Client: A valine on a strand of Archease, from Caligidae, lies surrounded by side chains from my nanobody's loops. That protein is my target, though this may be just one domain of it.

Target: MEQVHATQESDPDRSTVGYEYLDHTADVQIHSWASTLREAIEQSALGLFNYMTDLQKVESKSILVLKADGHDLESLLYNFLDECLYHFHAEEYFVASEIEIIDFDRRPKETESLSITARLIGETFDLSKHTPGTEIKAITYSAMQIHENDSFSQIFVIVDI

Starting nanobody: QVQLQESGGGLVQAGGSLRLSCAASGSTFGVLAITWYRQAPGKQREWVATMLDSGTTEYASSVEGRFTLSRDNAKNTVYLQMNSLKPEDTAVYYCNLQKRRPSYWGQGTQVTVSS

Consultant: That is the target's Val65, numbering sequentially along each chain rather than by an antibody scheme. The site spans its strand, neighbouring strands and a helix bearing Asp82, Glu83 and Tyr86. All structures and binding effects here are a prediction model's presumably reasonable guesses, not measurements.

Client: The first step is Leu52→Asp, in the nanobody's CDR2. What happens?

Consultant: It is far less likely to bind, by the model. Leu52 rests against the target's Val65, while the variant has no reliable placement. A charged carboxylate probably pays to shed water beside that nonpolar residue and gets little back.

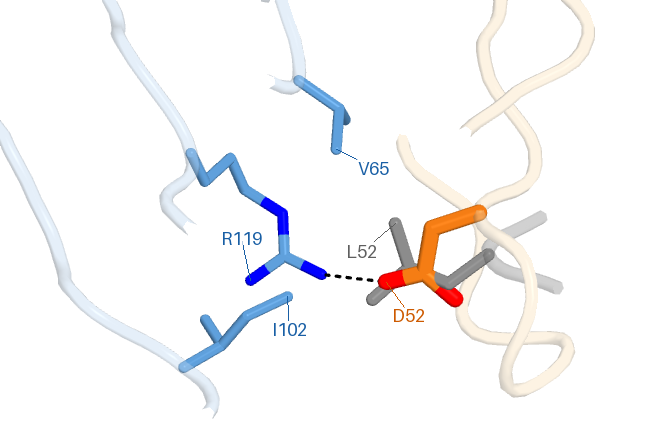
Leu52→Asp near the target's Val65, Ile102 and Arg119, with the old side chain gray, the new one orange and target residues blue. Throughout, dashed lines are the polar contacts of just the one model drawn; the discussion ignores those that don't recur across predictions.

Client: What about Arg101→Lys, in CDR3?

Consultant: That is a much poorer predicted binder. Arg101 forms salt bridges with the target's Asp82 and Glu83 and lies against Tyr86. With lysine, the model cannot settle on a complex. Charge alone seems insufficient: arginine's broad, flat guanidinium group can span neighbouring acids in a way lysine's tip cannot.

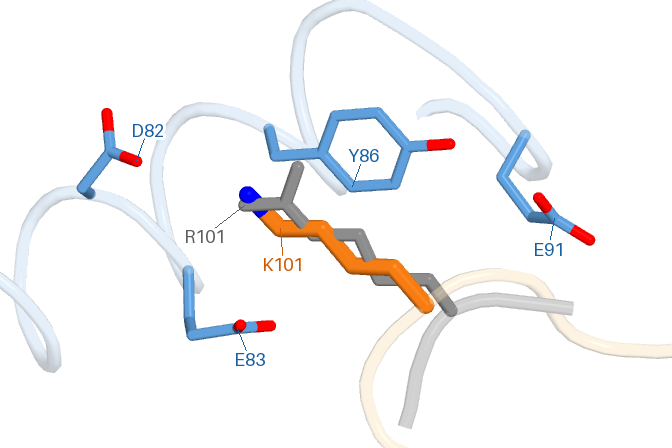
Arg101→Lys beside the target's Asp82, Glu83 and Tyr86.

Client: And Arg101→Trp?

Consultant: It comes out far behind in the prediction, with no trustworthy pose. Tryptophan could in principle lie against the target's Tyr86, but it has no positive charge for the two acids.

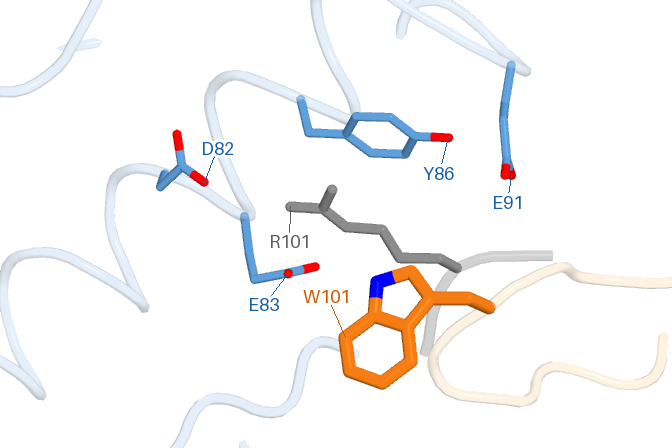
Arg101→Trp, laid onto the baseline pose, with the target's Asp82, Glu83 and Tyr86.

Client: Next door in CDR3, how does Arg100→Tyr fare?

Consultant: It is predicted to weaken binding. Arg100 makes a salt bridge with the target's Asp69 and a hydrogen bond to the backbone of Lys67, though it also sits near that lysine's positive charge. The tyrosine variant's placement is uncertain. I infer that the salt bridge is worth more than relief from the repulsion.

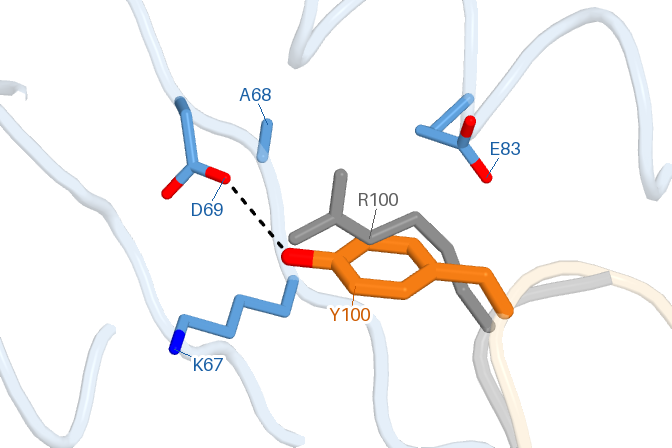
Arg100→Tyr near the target's Lys67, Ala68 and Asp69.

Client: Back in CDR2, what does Leu52→Trp do?

Consultant: By the model, binding becomes much less likely. Leucine's contact with the target's Val65 gives way to no dependable arrangement. Tryptophan is hydrophobic too, so its bulk is the likely difficulty.

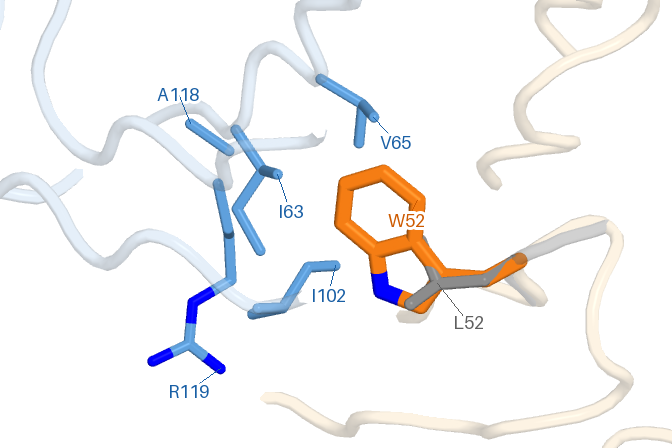
Leu52→Trp, laid onto the baseline pose, near the target's Ile63, Val65 and Ile102.

Client: And Ala33→Gly, in CDR1?

Consultant: It comes out behind in the prediction. Alanine's methyl group touches the target's Val65, and without it the model is unsure where the nanobody sits. Glycine may both leave a gap and loosen the backbone.

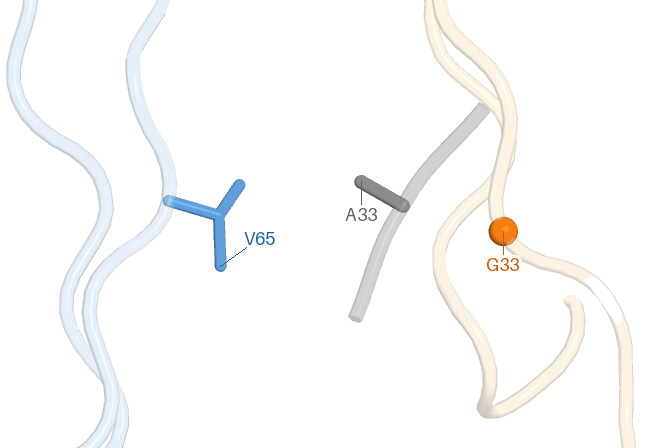
Ala33→Gly, laid onto the baseline pose, beside the target's Val65.

Client: What does the model make of Arg101→Ile?

Consultant: A far poorer predicted binder, with no convincing pose. Isoleucine is short and cannot pair with the target's Asp82 or Glu83. Together with lysine and tryptophan, it suggests that this spot needs arginine's charge and shape together.

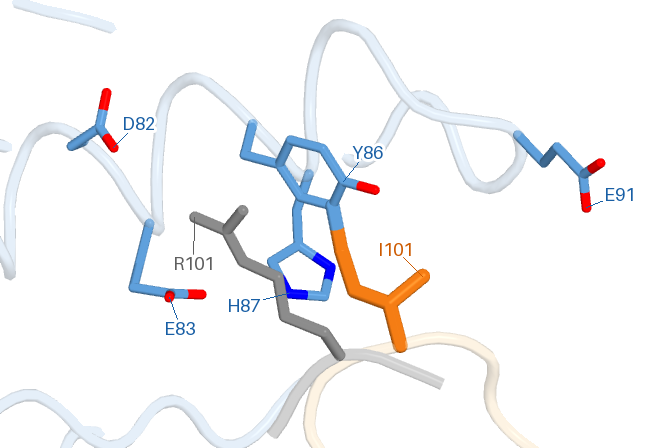
Arg101→Ile with the target's Asp82, Glu83, Tyr86 and His87.

Client: How about Leu52→Ile?

Consultant: This comes out ahead in the prediction and becomes the baseline. Isoleucine keeps the contact with the target's Val65 and also reaches Ile102. Elsewhere, the nanobody's Thr35 meets the target's Ile63, and its Trp47 meets Ser62 and Ile121. Its Glu58 no longer lies against the target's Arg119, and its Arg100 eases away from the charge of Lys67. Given aspartate and tryptophan, a medium-sized aliphatic side chain seems to suit position 52, with isoleucine's branching fitting better.

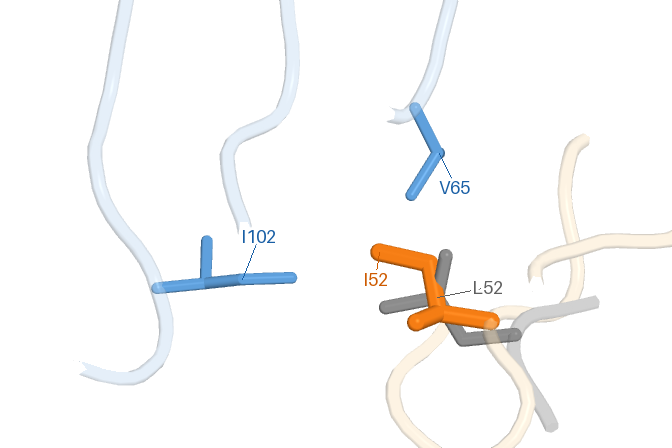
Leu52→Ile with the target's Val65 and Ile102.

Client: On that baseline, what follows from Gln98→Leu in CDR3?

Consultant: It is predicted to weaken binding greatly. Gln98 lies against the target's Leu64 and Val65 and hydrogen-bonds to the backbone of Val65. The leucine variant cannot be placed with confidence. Despite the greasy neighbours, that backbone probably needs a polar partner.

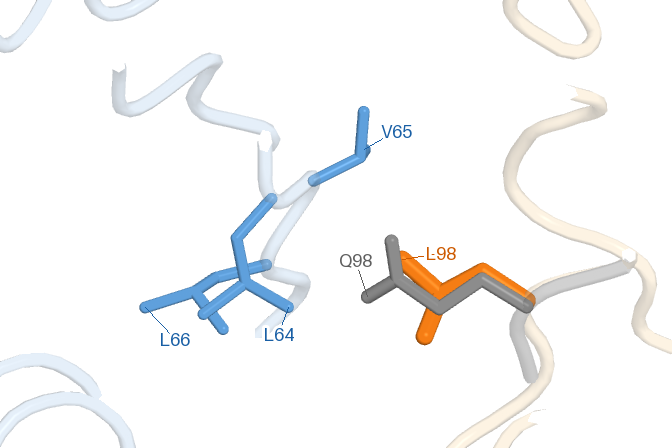
Gln98→Leu, laid onto the baseline pose, along the target's Leu64, Val65 and Leu66.

Client: And Leu32→Pro, in CDR1?

Consultant: That is less likely to bind, by the model. Leucine touches the target's Val65 and Lys67, but proline keeps only Lys67, and the nanobody shifts. Its Ser103 gains hydrogen bonds to the target's Glu91 and its Glu58 meets Ile63. However, its Thr35 leaves Ile63, and its Tyr37 loses both Ser62 and the hydrogen bond to Ile63's backbone. The new contacts apparently fail to repay the lost hold on the strand.

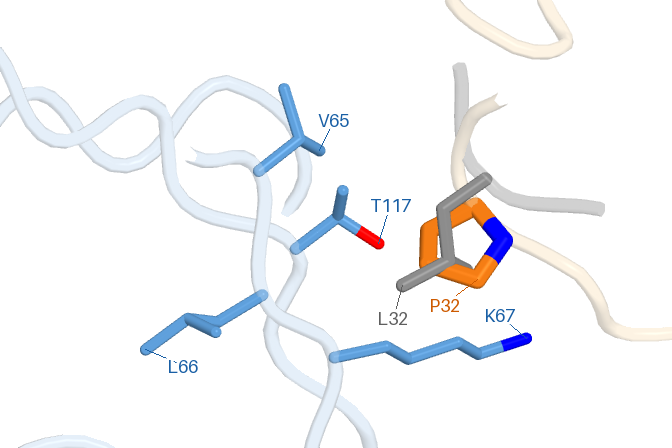
Leu32→Pro near the target's Val65, Leu66 and Lys67.

Client: What about Glu58→Phe, in CDR2?

Consultant: It is a much better predicted binder, and the new baseline. Glu58 starts out in a salt bridge with the target's Arg119, but in the Ile52 design it sits near the like charge of the target's Glu100. Phenylalanine removes that repulsion and lies against Ile102 and Arg119. A flat ring plausibly suits both a hydrocarbon side chain and an arginine. The gain comes even though the nanobody's Leu32 loses Val65 and its Arg100 loses the hydrogen bond to Lys67's backbone.

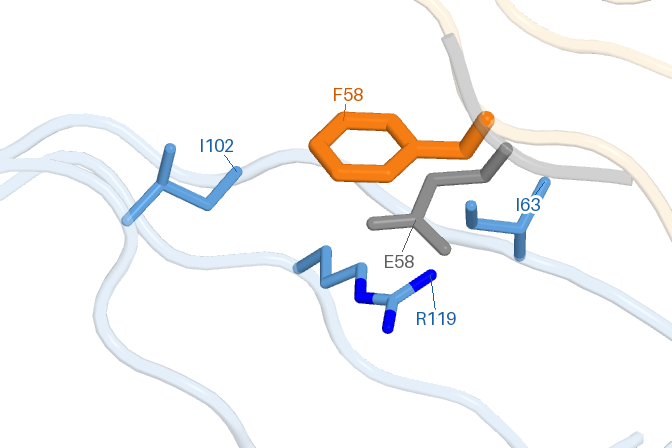
Glu58→Phe with the target's Ile63, Ile102 and Arg119.

Client: Then Phe58→Val?

Consultant: It falls far behind in the prediction. Valine still touches the target's Arg119 but trades Ile102 for Ile63. Since valine is also uncharged, removing the acid is unlikely to explain phenylalanine's advantage alone. The ring's reach and area probably matter.

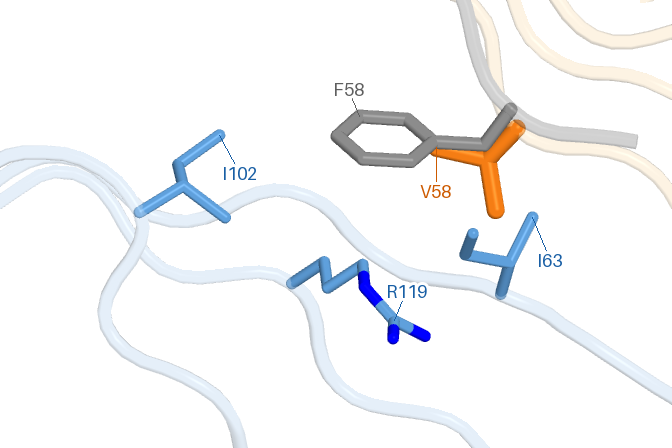
Phe58→Val with the target's Ile63, Ile102 and Arg119.

Client: How does Ala33→Tyr do?

Consultant: The model makes it far less likely to bind. Where alanine sits against the target's Val65, tyrosine yields no credible complex, presumably through crowding. Taken with glycine, this points to a space about the size of a methyl group.

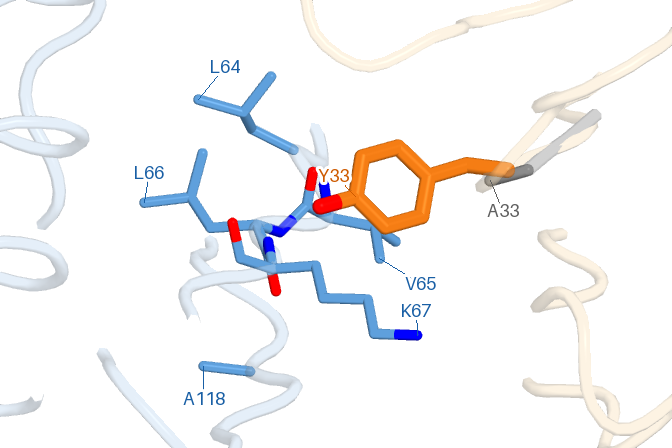
Ala33→Tyr, laid onto the baseline pose, by the target's Val65, Leu66 and Lys67.

Client: And Thr50→Ile, in CDR2?

Consultant: It is predicted to strengthen binding, so it joins the baseline. Both side chains touch the target's Ile63, but isoleucine offers hydrocarbon in place of a hydroxyl, probably a better match. The nanobody's Gln98 regains the target's Leu64, while its Thr35 loses Ile63, its Trp47 loses Ile121 and its Ile52 loses Val65. The contacts alone therefore do not explain the gain.

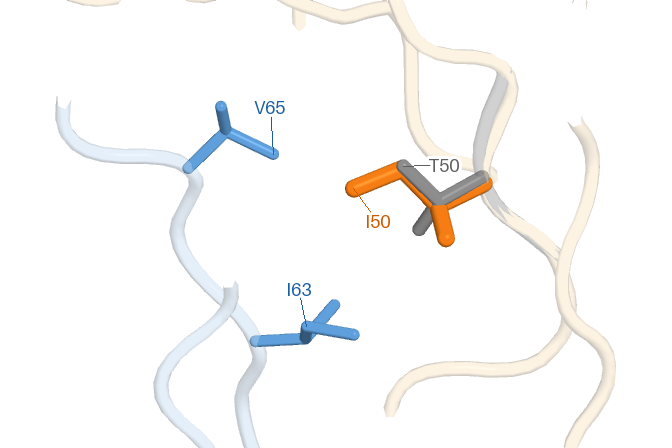
Thr50→Ile beside the target's Ile63 and Val65.

Client: What happens with Phe58→Asp?

Consultant: It is a poorer predicted binder, and the baseline stays. Aspartate forms a salt bridge with the target's Arg119, and the nanobody's Ile52 touches Val65 again, but the ring's packing against Ile102 and Arg119 is gone. Pairing the charge seems to be worth less here than covering that surface.

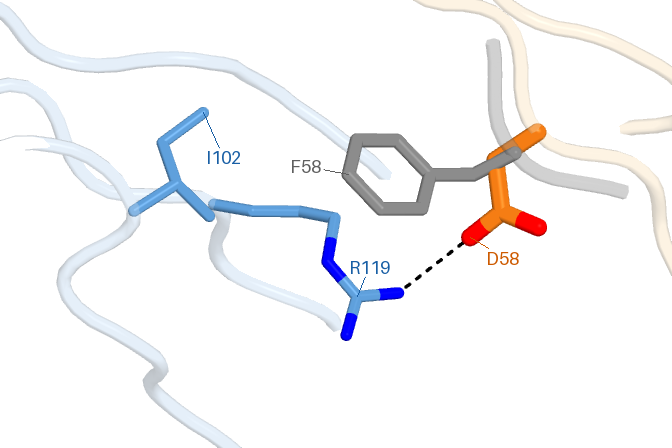
Phe58→Asp with the target's Ile102 and Arg119.

Client: Which design is best overall?

Consultant: The one carrying Thr50→Ile/Leu52→Ile/Glu58→Phe, with all its mutations in CDR2. It is a far better predicted binder than the start, and the model is confident of its interface.

Final nanobody: QVQLQESGGGLVQAGGSLRLSCAASGSTFGVLAITWYRQAPGKQREWVAIMIDSGTTFYASSVEGRFTLSRDNAKNTVYLQMNSLKPEDTAVYYCNLQKRRPSYWGQGTQVTVSS

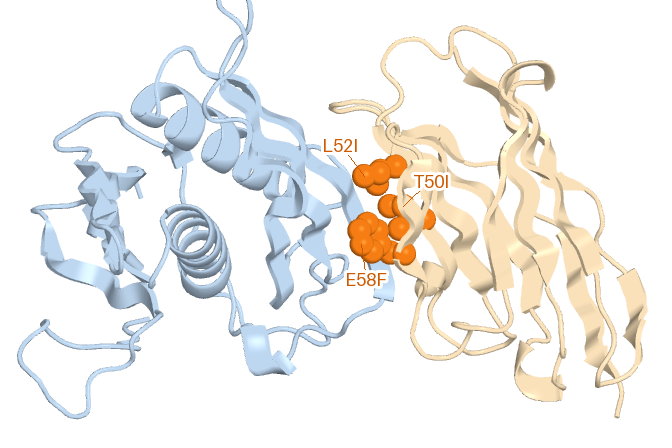
The whole final complex, with the target pale blue, the nanobody pale orange and side chains that differ from the start as orange spheres.

Client: So what does this target want from a binder?

Consultant: Along the target's strand from Lys61 to Lys67, the predictions favor snug nonpolar packing combined with hydrogen bonds to the backbone. The nanobody's Leu32 and small Ala33 meet Val65, Ile50 meets Ile63, and Gln98 bonds to the strand. Framework residues Tyr37 and Trp47 also bond to it, though neither is varied here.

They favor an aromatic ring at nanobody position 58, over the target's Ile102 and Arg119, and isoleucine at 52, although that residue makes no clear contact in the final model. In CDR3 they favor arginines, with Arg100 facing the target's Asp69 and Arg101 facing Asp82, Glu83 and Tyr86.

In the nanobody, they argue against bulky rings at 33 or 52, glycine at 33, proline at 32, an acid at 52 or 58, valine at 58, leucine at 98, and giving up either arginine, even for lysine at 101.